Side-chain replacements in an antibody Fv modelled against a PadR family regulator

A leucine near the end of a helix stands out in this site on the PadR family transcriptional regulator from Aliidiomarina, with the starting Fv's light chain gathered around both its side chain and its backbone. All structures and outcomes described here are computed, so they are plausible predictions that no measurement has verified.

Target: MARNESEQIYKGLLDTLVLNVLLAEPNYGFGIKETLREQLGDDADVVKEATLYPLLHRLERKELVLSYRQPGDRGTPRKYYKITQSGHQYLKQQIEAWRQVSALLDRTIFKKD

Starting Fv: VH: EVQLVESGGGLVQPGGSLRLSCAASGFTFRSYDIHWVRQAPGKGLEWVGWISTSDGRTDYADSVKGRFTISADTSKNTAYLQMNSLRAEDTAVYYCARGDGYFDYWGQGTLVTVSS VL: DIQMTQSPSSLSASVGDRVTITCRASQDISLYLAWYQQKPGKAPKLLIYSADFLQSGVPSRFSGSGSGTDFTLTISSLQPEDFATYYCQQSLQRPYTFGQGTKVEIK

The two are predicted to dock like this:
Amino acid sequence: MARNESEQIYKGLLDTLVLNVLLAEPNYGFGIKETLREQLGDDADVVKEATLYPLLHRLERKELVLSYRQPGDRGTPRKYYKITQSGHQYLKQQIEAWRQVSALLDRTIFKKD
Amino acid sequence: EVQLVESGGGLVQPGGSLRLSCAASGFTFRSYDIHWVRQAPGKGLEWVGWISTSDGRTDYADSVKGRFTISADTSKNTAYLQMNSLRAEDTAVYYCARGDGYFDYWGQGTLVTVSS
Amino acid sequence: DIQMTQSPSSLSASVGDRVTITCRASQDISLYLAWYQQKPGKAPKLLIYSADFLQSGVPSRFSGSGSGTDFTLTISSLQPEDFATYYCQQSLQRPYTFGQGTKVEIK
């Protein structure tokens, strides 16, 4: 119950989190998943293959990422993703929007004003 | 409060070996990869290699491949650089750094001098 | 391997000057470029990542721009603490490679 409510909040920003992973370096699906799971800690259950791969496909259809094939760390061909110029601009907009939401929460719900 | 502290540098003869340590604190060690970057005196920066702290994968620059080995002990929040068959051109300050692609925190460096 | 070439190798400037440093990659690295500042006897400090994202705690007088192969670091109004050596680094792929550095000196 409480875990599911936290998961819904994280689902609302998962495309931003994925783009942020790809901002640092190009990565493949499993690598993106593992990076997000390490970052999310106790909330890592929101990052499942059933959630992540449809999201990557949607991001690519929106031209926010693009994919290509190259050998992975062990030589097996893998589908890598990298952020595009459009994805980079979208991510900046999303970060600013979330900063504004955070400031709103601070002065209202968290009462930090 | 993120800290990386290198140790183990010193003077060593060509062909010798040396092991550097990188003690990490102030962050979840398994959440960030550790890189080694070196800088010869008066020169620029050269990436040496890295380790994935989550699964132990490593990679190395061609200049050190086969001679240097990176390892990590997650129970001690410490990465290691084992340097074998050292050459004069390995003389440098060795930094450890954390990051994915780019490096947001660096240690202070430890000097390795390879000289007769 | 991706070679990174910085220009100029050094420059002299006064406090208050606008300083521009360029970095060129030997192949398309998209937006995967970082900038570092290094003072003598100190480790590098990250300034800019992913071409134009400012690292937390870095003054807003620092900015980055560019994509593909040509990138620029700008210091809009040079301060006394900005006299240092600056390095670019491609973060697209291993081995990660750095430019040769640009030394910014007091005029």
């Amino acid at each position: 119950m409480a875990r599911n409510e936290s998961e819904q909040i994280y689902k609302g920003l998962l495309d931003t989190l994925v783009l942020n992973v790809l901002l640092a370096e190009p990565n493949y699906g499993f690598g993106i998943k593992e990076t997000l799971r390490e970052q999310l800690g106790d909330d890592a259950d929101v990052v499942k293959e059933a959630t992540l791969y449809p999201l990557l496909h949607r991001l690519e259809r929106k031209e926010l990422v693009l994919s290509y094939r190259q050998p992975g760390d062990r030589g097996t061909p893998r589908k890598y993703y990298k952020i595009t110029q459009s994805g980079h601009q979208y991510l900046k907009q999303q970060i600013e929007a979330w900063r504004q939401v955070s400031a709103l929460l601070d002065r209202t719900i968290f009462k930090k004003d | 409060e993120v800290q990386l502290v290198e140790s183990g540098g010193g003077l060593v003869q060509p062909g010798g070996s040396l092991r550097l340590s990188c003690a990490a604190s102030g962050f979840t060690f398994r959440s960030y990869d550790i890189h080694w970057v070196r800088q010869a005196p008066g020169k620029g920066l050269e990436w040496v290699g890295w380790i994935s702290t989550s699964d132990g994968r490593t990679d190395y620059a061609d200049s050190v491949k086969g001679r240097f080995t990176i390892s990590a002990d997650t129970s001690k929040n410490t990465a290691y650089l084992q340097m074998n068959s050292l050459r004069a051109e390995d003389t440098a300050v060795y930094y450890c750094a954390r990051g994915d692609g780019y490096f947001d925190y660096w240690g202070q460096g430890t000097l390795v001098t390879v000289s007769s | 391997d991706i070679q990174m070439t910085q220009s100029p190798s050094s420059l002299s400037a006064s406090v208050g000057d606008r300083v521009t440093i360029t970095c060129r990659a030997s192949q398309d690295i998209s937006l995967y470029l970082a900038w570092y500042q290094q003072k003598p006897g100190k480790a590098p400090k990250l300034l800019i990542y992913s071409a134009d994202f400012l690292q937390s705690g870095v003054p807003s007088r620092f900015s980055g721009s560019g994509s593909g192969t040509d990138f620029t670091l700008t210091i809009s109004s040079l301060q006394p603490e900005d006299f240092a050596t600056y390095y670019c680094q491609q973060s697209l792929q291993r081995p990660y490679t750095f430019g040769q550095g640009t030394k910014v000196e007091i005029k």

Binder residues are marked HC (heavy chain) or LC (light chain), and unmarked residues belong to the target. Numbering is sequential along each chain. Each variant is built on and compared with the best design so far, called the template.

The first variant combines HC Ser31 to Asp, HC Asp100 to Lys and LC Tyr32 to Phe. The serine grazes Glu38, the aspartate lies near Glu25, and the tyrosine hydrogen-bonds to the backbone of Leu22 and Ile83. With these replacements, the modelled complex seems about as tightly bound. The phenylalanine keeps much of the packing but lacks the hydroxyl for those bonds, HC Asp31 brings like charge to Glu38, and the lysine makes only glancing contact. Opposing effects may cancel.

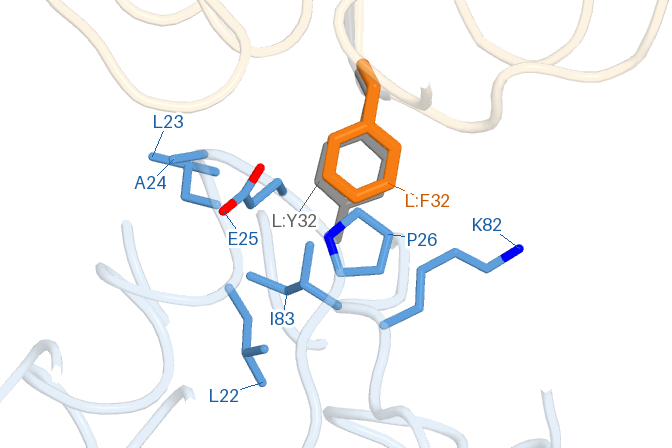
LC Tyr32 to Phe near Leu22, Pro26 and Ile83, with the old side chain gray, the new one orange and target residues blue. Only one of the repeated predictions is pictured each time, with dashes for its possible hydrogen bonds; the text follows the consensus of the predictions, so the two can differ.

HC Asp100 to Lys is next made alone, removing the carboxylate beside Glu25. For predicted binding, this is highly beneficial, and the variant becomes the template. The lysine rests against Thr35, and HC Ser54 gains a hydrogen bond to Glu38. Reversing the charge probably suits this acidic patch, which suggests that one or both of the earlier companion replacements masked the gain.

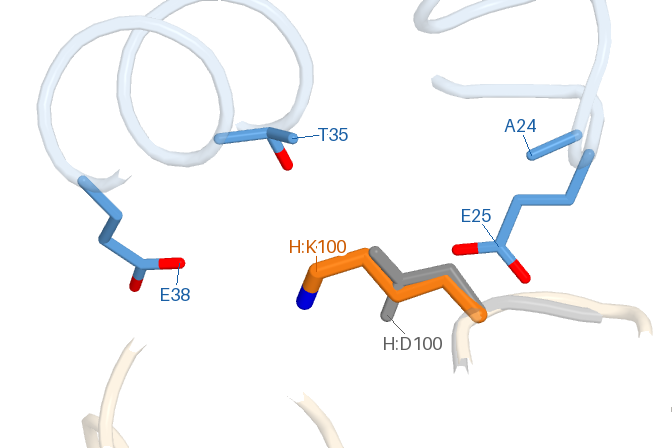
HC Asp100 to Lys, with Glu25, Thr35 and Glu38.

HC Lys100 to Tyr exchanges the lysine on Thr35 for a neutral ring. When this is modelled, the complex is destabilized. The tyrosine still meets Thr35 and hydrogen-bonds to Glu38, but these contacts apparently cannot substitute for positive charge near the glutamates.

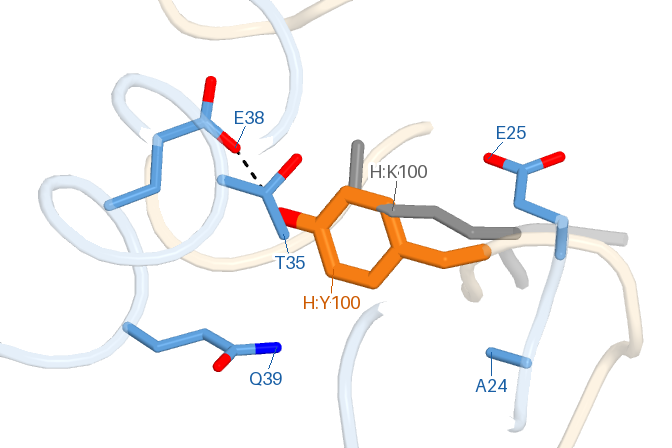
HC Lys100 to Tyr, with Glu25, Thr35 and Glu38.

HC Asp55 to Leu alters a CDR-H2 residue with no lasting target contact. The variant is expected to roughly equal the template and is not kept. The leucine only brushes Phe30, while HC Ser54 loses its bond to Glu38, perhaps leaving no net gain.

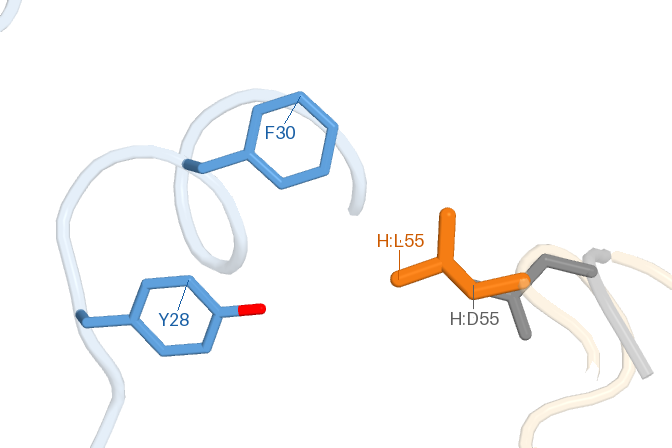
HC Asp55 to Leu, with Tyr28 and Phe30.

The same HC Asp55 to Leu is then joined by HC Phe29 to Arg and HC Arg57 to Ile. Of the old residues, only HC Arg57 steadily engages the target, through packing and a salt bridge with Asp73. The combination pushes predicted binding upward and becomes the template. HC Leu55 now lies against Phe30 and Glu34, its backbone bonding to Arg74, while HC Ile57 contacts Asp73 and Arg74 and HC Arg29 reaches Glu38. The aliphatic residues may seat the loop together, although no single replacement can be credited.

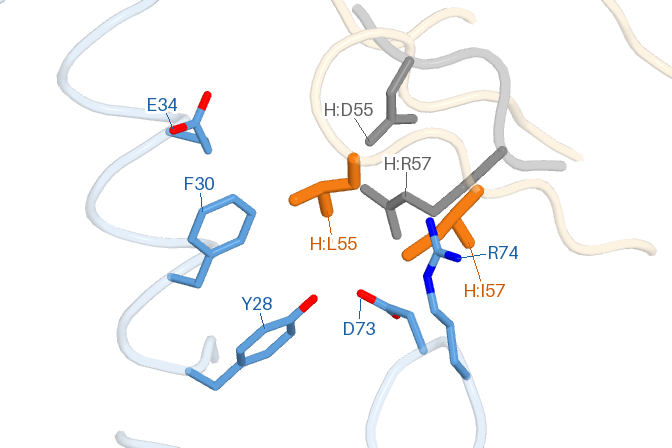
HC Arg57 to Ile and HC Asp55 to Leu, with Phe30, Glu34, Asp73 and Arg74.

HC Arg29 to Tyr removes the arginine lying against Glu38. The computed complex seems about as tightly bound, and the template stands. The tyrosine finds no stable contact and CDR-H2 loses some of its hold, but HC Arg30 and HC Ser31 engage Glu38, possibly in compensation.

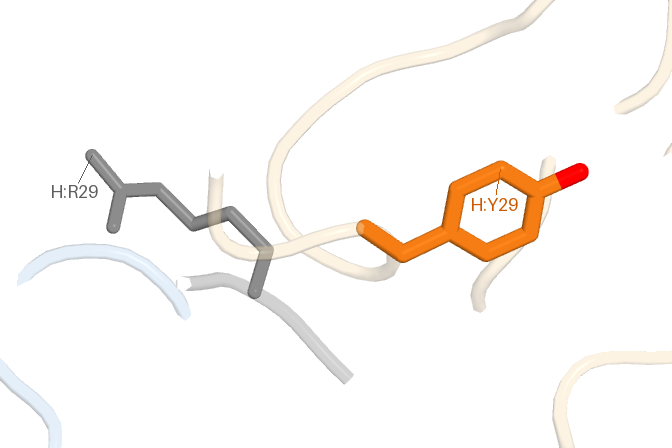
HC Arg29 to Tyr, with the old binder laid onto the new pose and no target residue near enough to draw.

LC Leu92 to Phe enlarges the CDR-L3 side chain that covers Pro26. As far as predicted binding goes, this is neutral, and the leucine stays. The ring covers the same proline, which seems to accept either hydrophobic partner.

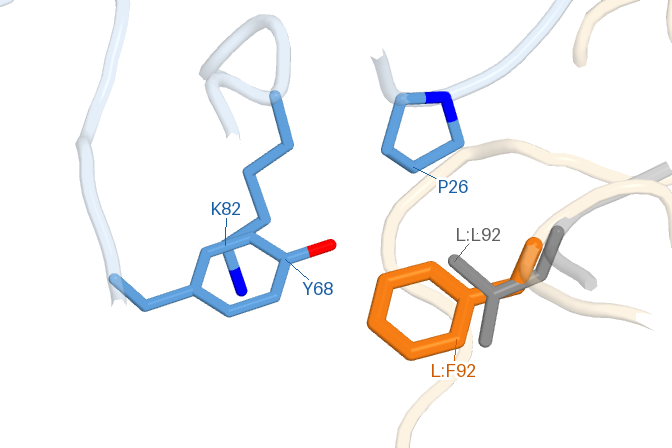
LC Leu92 to Phe, with Pro26, Tyr68 and Lys82.

LC Ser50 to Tyr replaces a small CDR-L2 residue that nestles against Leu23, hydrogen-bonds to that residue's backbone and uses its own backbone to bond to His88. In the model, the complex is greatly destabilized. The tyrosine touches Leu23, Ile83 and His88, but those hydrogen bonds vanish, as does the one from the HC Gly101 backbone to Glu25. The ring is probably too bulky for such a close approach.

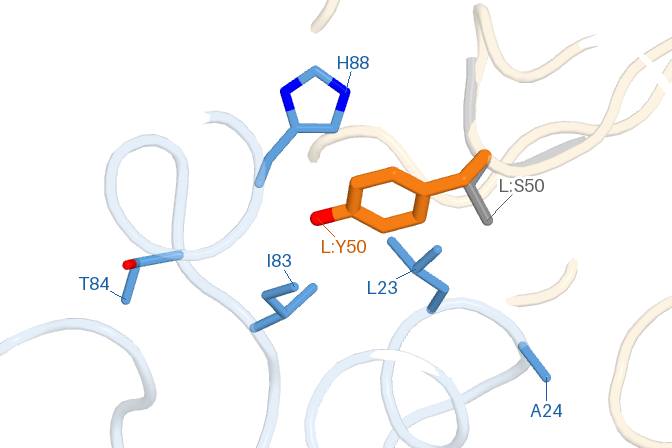
LC Ser50 to Tyr, with Leu23, Ile83 and His88.

LC Phe53 to Gln puts an amide where a ring lies across Leu23, His88 and Lys92. This variant is expected to fall short of the template. The glutamine retains contact with Leu23 and hydrogen-bonds to His88, but LC Tyr49 leaves Leu23 and LC Ser50 loses its bond to His88. A broad nonpolar face likely fits these helices better and steadies its neighbours.

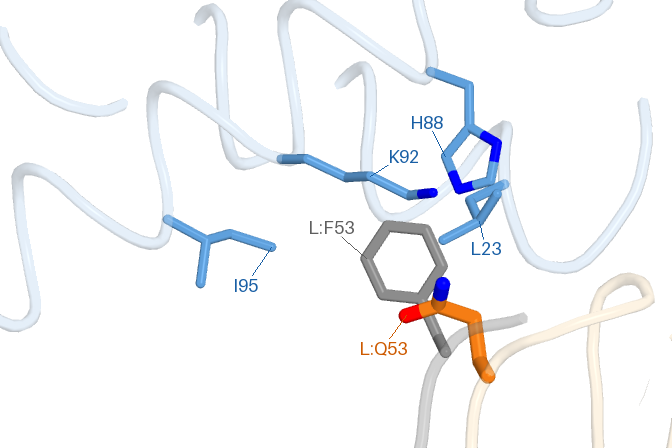
LC Phe53 to Gln, with Leu23, His88, Lys92 and Ile95.

HC Ser31 to Ala, HC Leu55 to Ile and LC Arg94 to Lys come together. In the template, the serine skims Glu38, the leucine contacts Phe30, Glu34 and Arg74, and the arginine pairs with Asp73. Predicted binding hardly moves, and none is retained. The alanine settles against Glu38 and the isoleucine keeps Phe30 and Arg74, while the lysine gives up the salt bridge. Small gains and losses may balance.

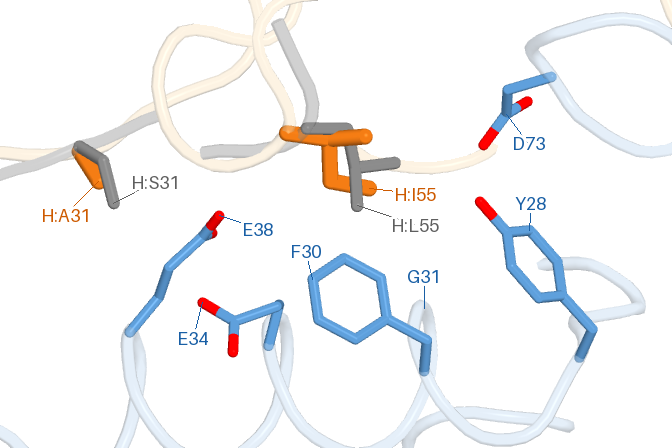
HC Leu55 to Ile and HC Ser31 to Ala, with Phe30, Glu34 and Glu38.

LC Gln93 to Glu adds charge at a position with no persistent target contact. The modelled complex seems just as tightly bound, leaving the template unchanged. The glutamate also finds no partner, which probably explains the indifference.

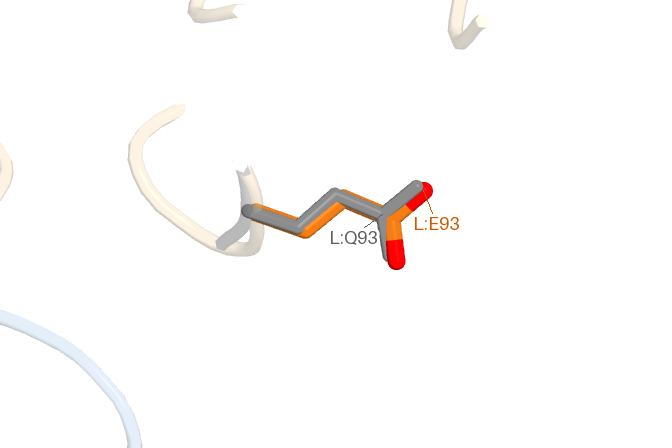
LC Gln93 to Glu, with no target residue near enough to draw.

Another variant carries HC Ser31 to Asp, LC Tyr49 to Thr and LC Ser50 to Thr. The first position borders Glu38, both light-chain residues touch Leu23, and LC Ser50 also bonds to His88. For predicted binding, the set is severely detrimental. LC Thr50 keeps the bond to the Leu23 backbone but loses His88, neither LC Thr49 nor LC Tyr32 holds Leu23, and HC Asp31 meets Glu38. Uncovering Leu23 is a plausible cause, though the individual effects are not separated.

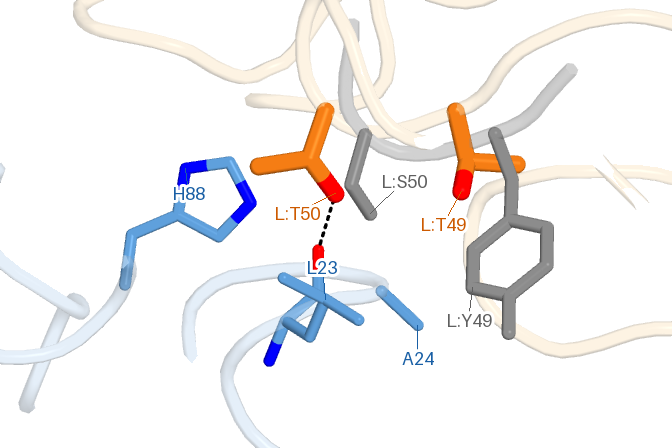
LC Ser50 to Thr and LC Tyr49 to Thr, with Leu23, Ala24 and His88.

LC Leu31 to Ser shortens a side chain resting on His88. When this is modelled, the stability of the complex is essentially unaffected, and the leucine remains. The serine only grazes Ile83 and His88, so the lost packing appears to matter little.

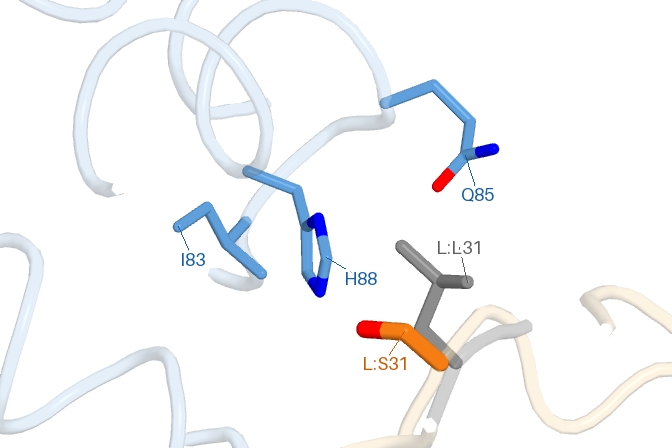
LC Leu31 to Ser, with Ile83, Gln85 and His88.

HC Asp33 to Gly, HC Gly56 to Thr and LC Ser50 to Phe change, respectively, a carboxylate near Glu38, a glycine skimming Arg74 and the serine bonded to Leu23 and His88. The variant is expected to fall far short of the template. The phenylalanine contacts Leu23, Ile83 and His88 without hydrogen bonding, HC Gly33 has no steady partner, and HC Thr56 still only skims Arg74. HC Ser54 and HC Leu55 also lose contacts. The resemblance to LC Tyr50 points to the ring, although the heavy-chain replacements may contribute.

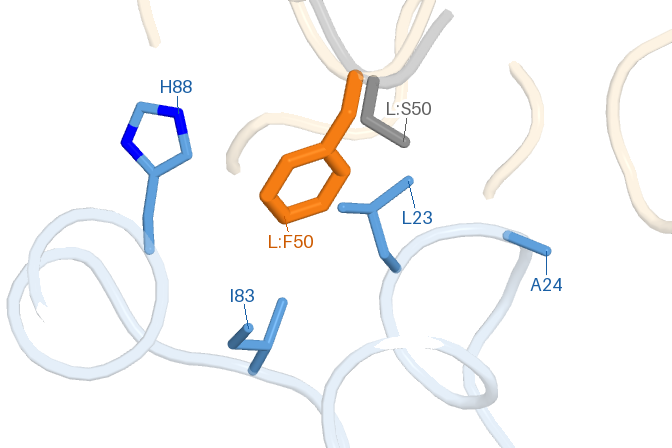
LC Ser50 to Phe, with Leu23, Ile83 and His88.

HC Ser31 to Thr, HC Ile57 to Arg and HC Lys100 to Tyr are combined next. The serine borders Glu38, the isoleucine touches Asp73 and Arg74, and the lysine on Thr35 forms a salt bridge with Glu38 in this template. Together they push predicted binding downward. The threonine stays peripheral, the arginine regains its pairing with Asp73 but approaches the like-charged Arg78, and the tyrosine offers Glu38 only a hydrogen bond. Losing the lysine's charge probably contributes, as it seems to when replaced alone.

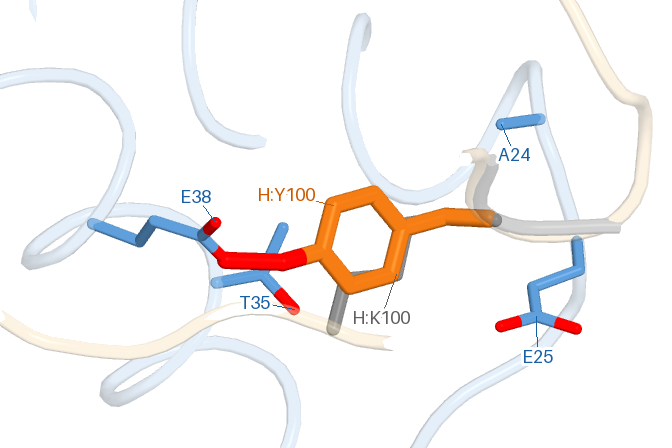
HC Lys100 to Tyr, with Ala24, Glu25, Thr35 and Glu38.

LC Tyr96 to Arg replaces a CDR-L3 residue that hydrogen-bonds to Glu25. The modelled complex seems more tightly bound, and this variant becomes the template. The arginine forms a salt bridge with Glu25, and HC Lys100 now also lies against that glutamate. Charge pairing likely outweighs the loss of a bond between LC Ser91 and the Ala24 backbone.

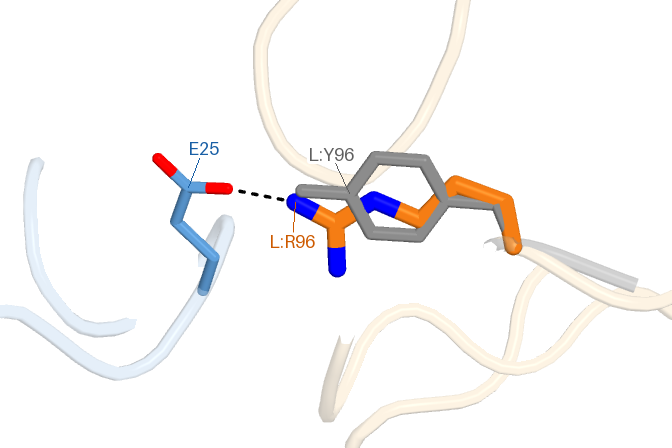
LC Tyr96 to Arg, with Glu25.

This last variant is the best overall and is predicted to bind far better than the starting Fv. It carries HC Phe29 to Arg, HC Asp55 to Leu, HC Arg57 to Ile, HC Asp100 to Lys and LC Tyr96 to Arg.

Final Fv: VH: EVQLVESGGGLVQPGGSLRLSCAASGFTRRSYDIHWVRQAPGKGLEWVGWISTSLGITDYADSVKGRFTISADTSKNTAYLQMNSLRAEDTAVYYCARGKGYFDYWGQGTLVTVSS VL: DIQMTQSPSSLSASVGDRVTITCRASQDISLYLAWYQQKPGKAPKLLIYSADFLQSGVPSRFSGSGSGTDFTLTISSLQPEDFATYYCQQSLQRPRTFGQGTKVEIK

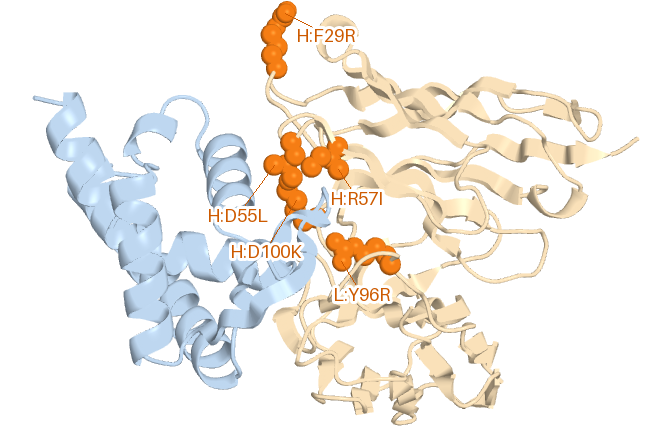
The final complex, with the target pale blue, the binder pale orange and side chains that differ from the start as orange spheres.

The predictions favor a binder that meets the target's Glu25 and Glu38 with positive charge, supplied here by HC Lys100 and LC Arg96. Around Leu23 and His88, they favor the small, hydrogen-bonding LC Ser50 and the aromatic LC Phe53, with less direct support for keeping LC Tyr32 and LC Tyr49. Aliphatic residues at HC 55 and HC 57 suit the surface around Phe30 and Arg74, though their benefit appears only in a combination that includes HC Arg29. HC 29, LC 31, LC 92 and LC 93 tolerate the alternatives tried. The models argue against an acidic residue or tyrosine at HC 100, a ring at LC 50, and trading the ring at LC 53 for a polar amide.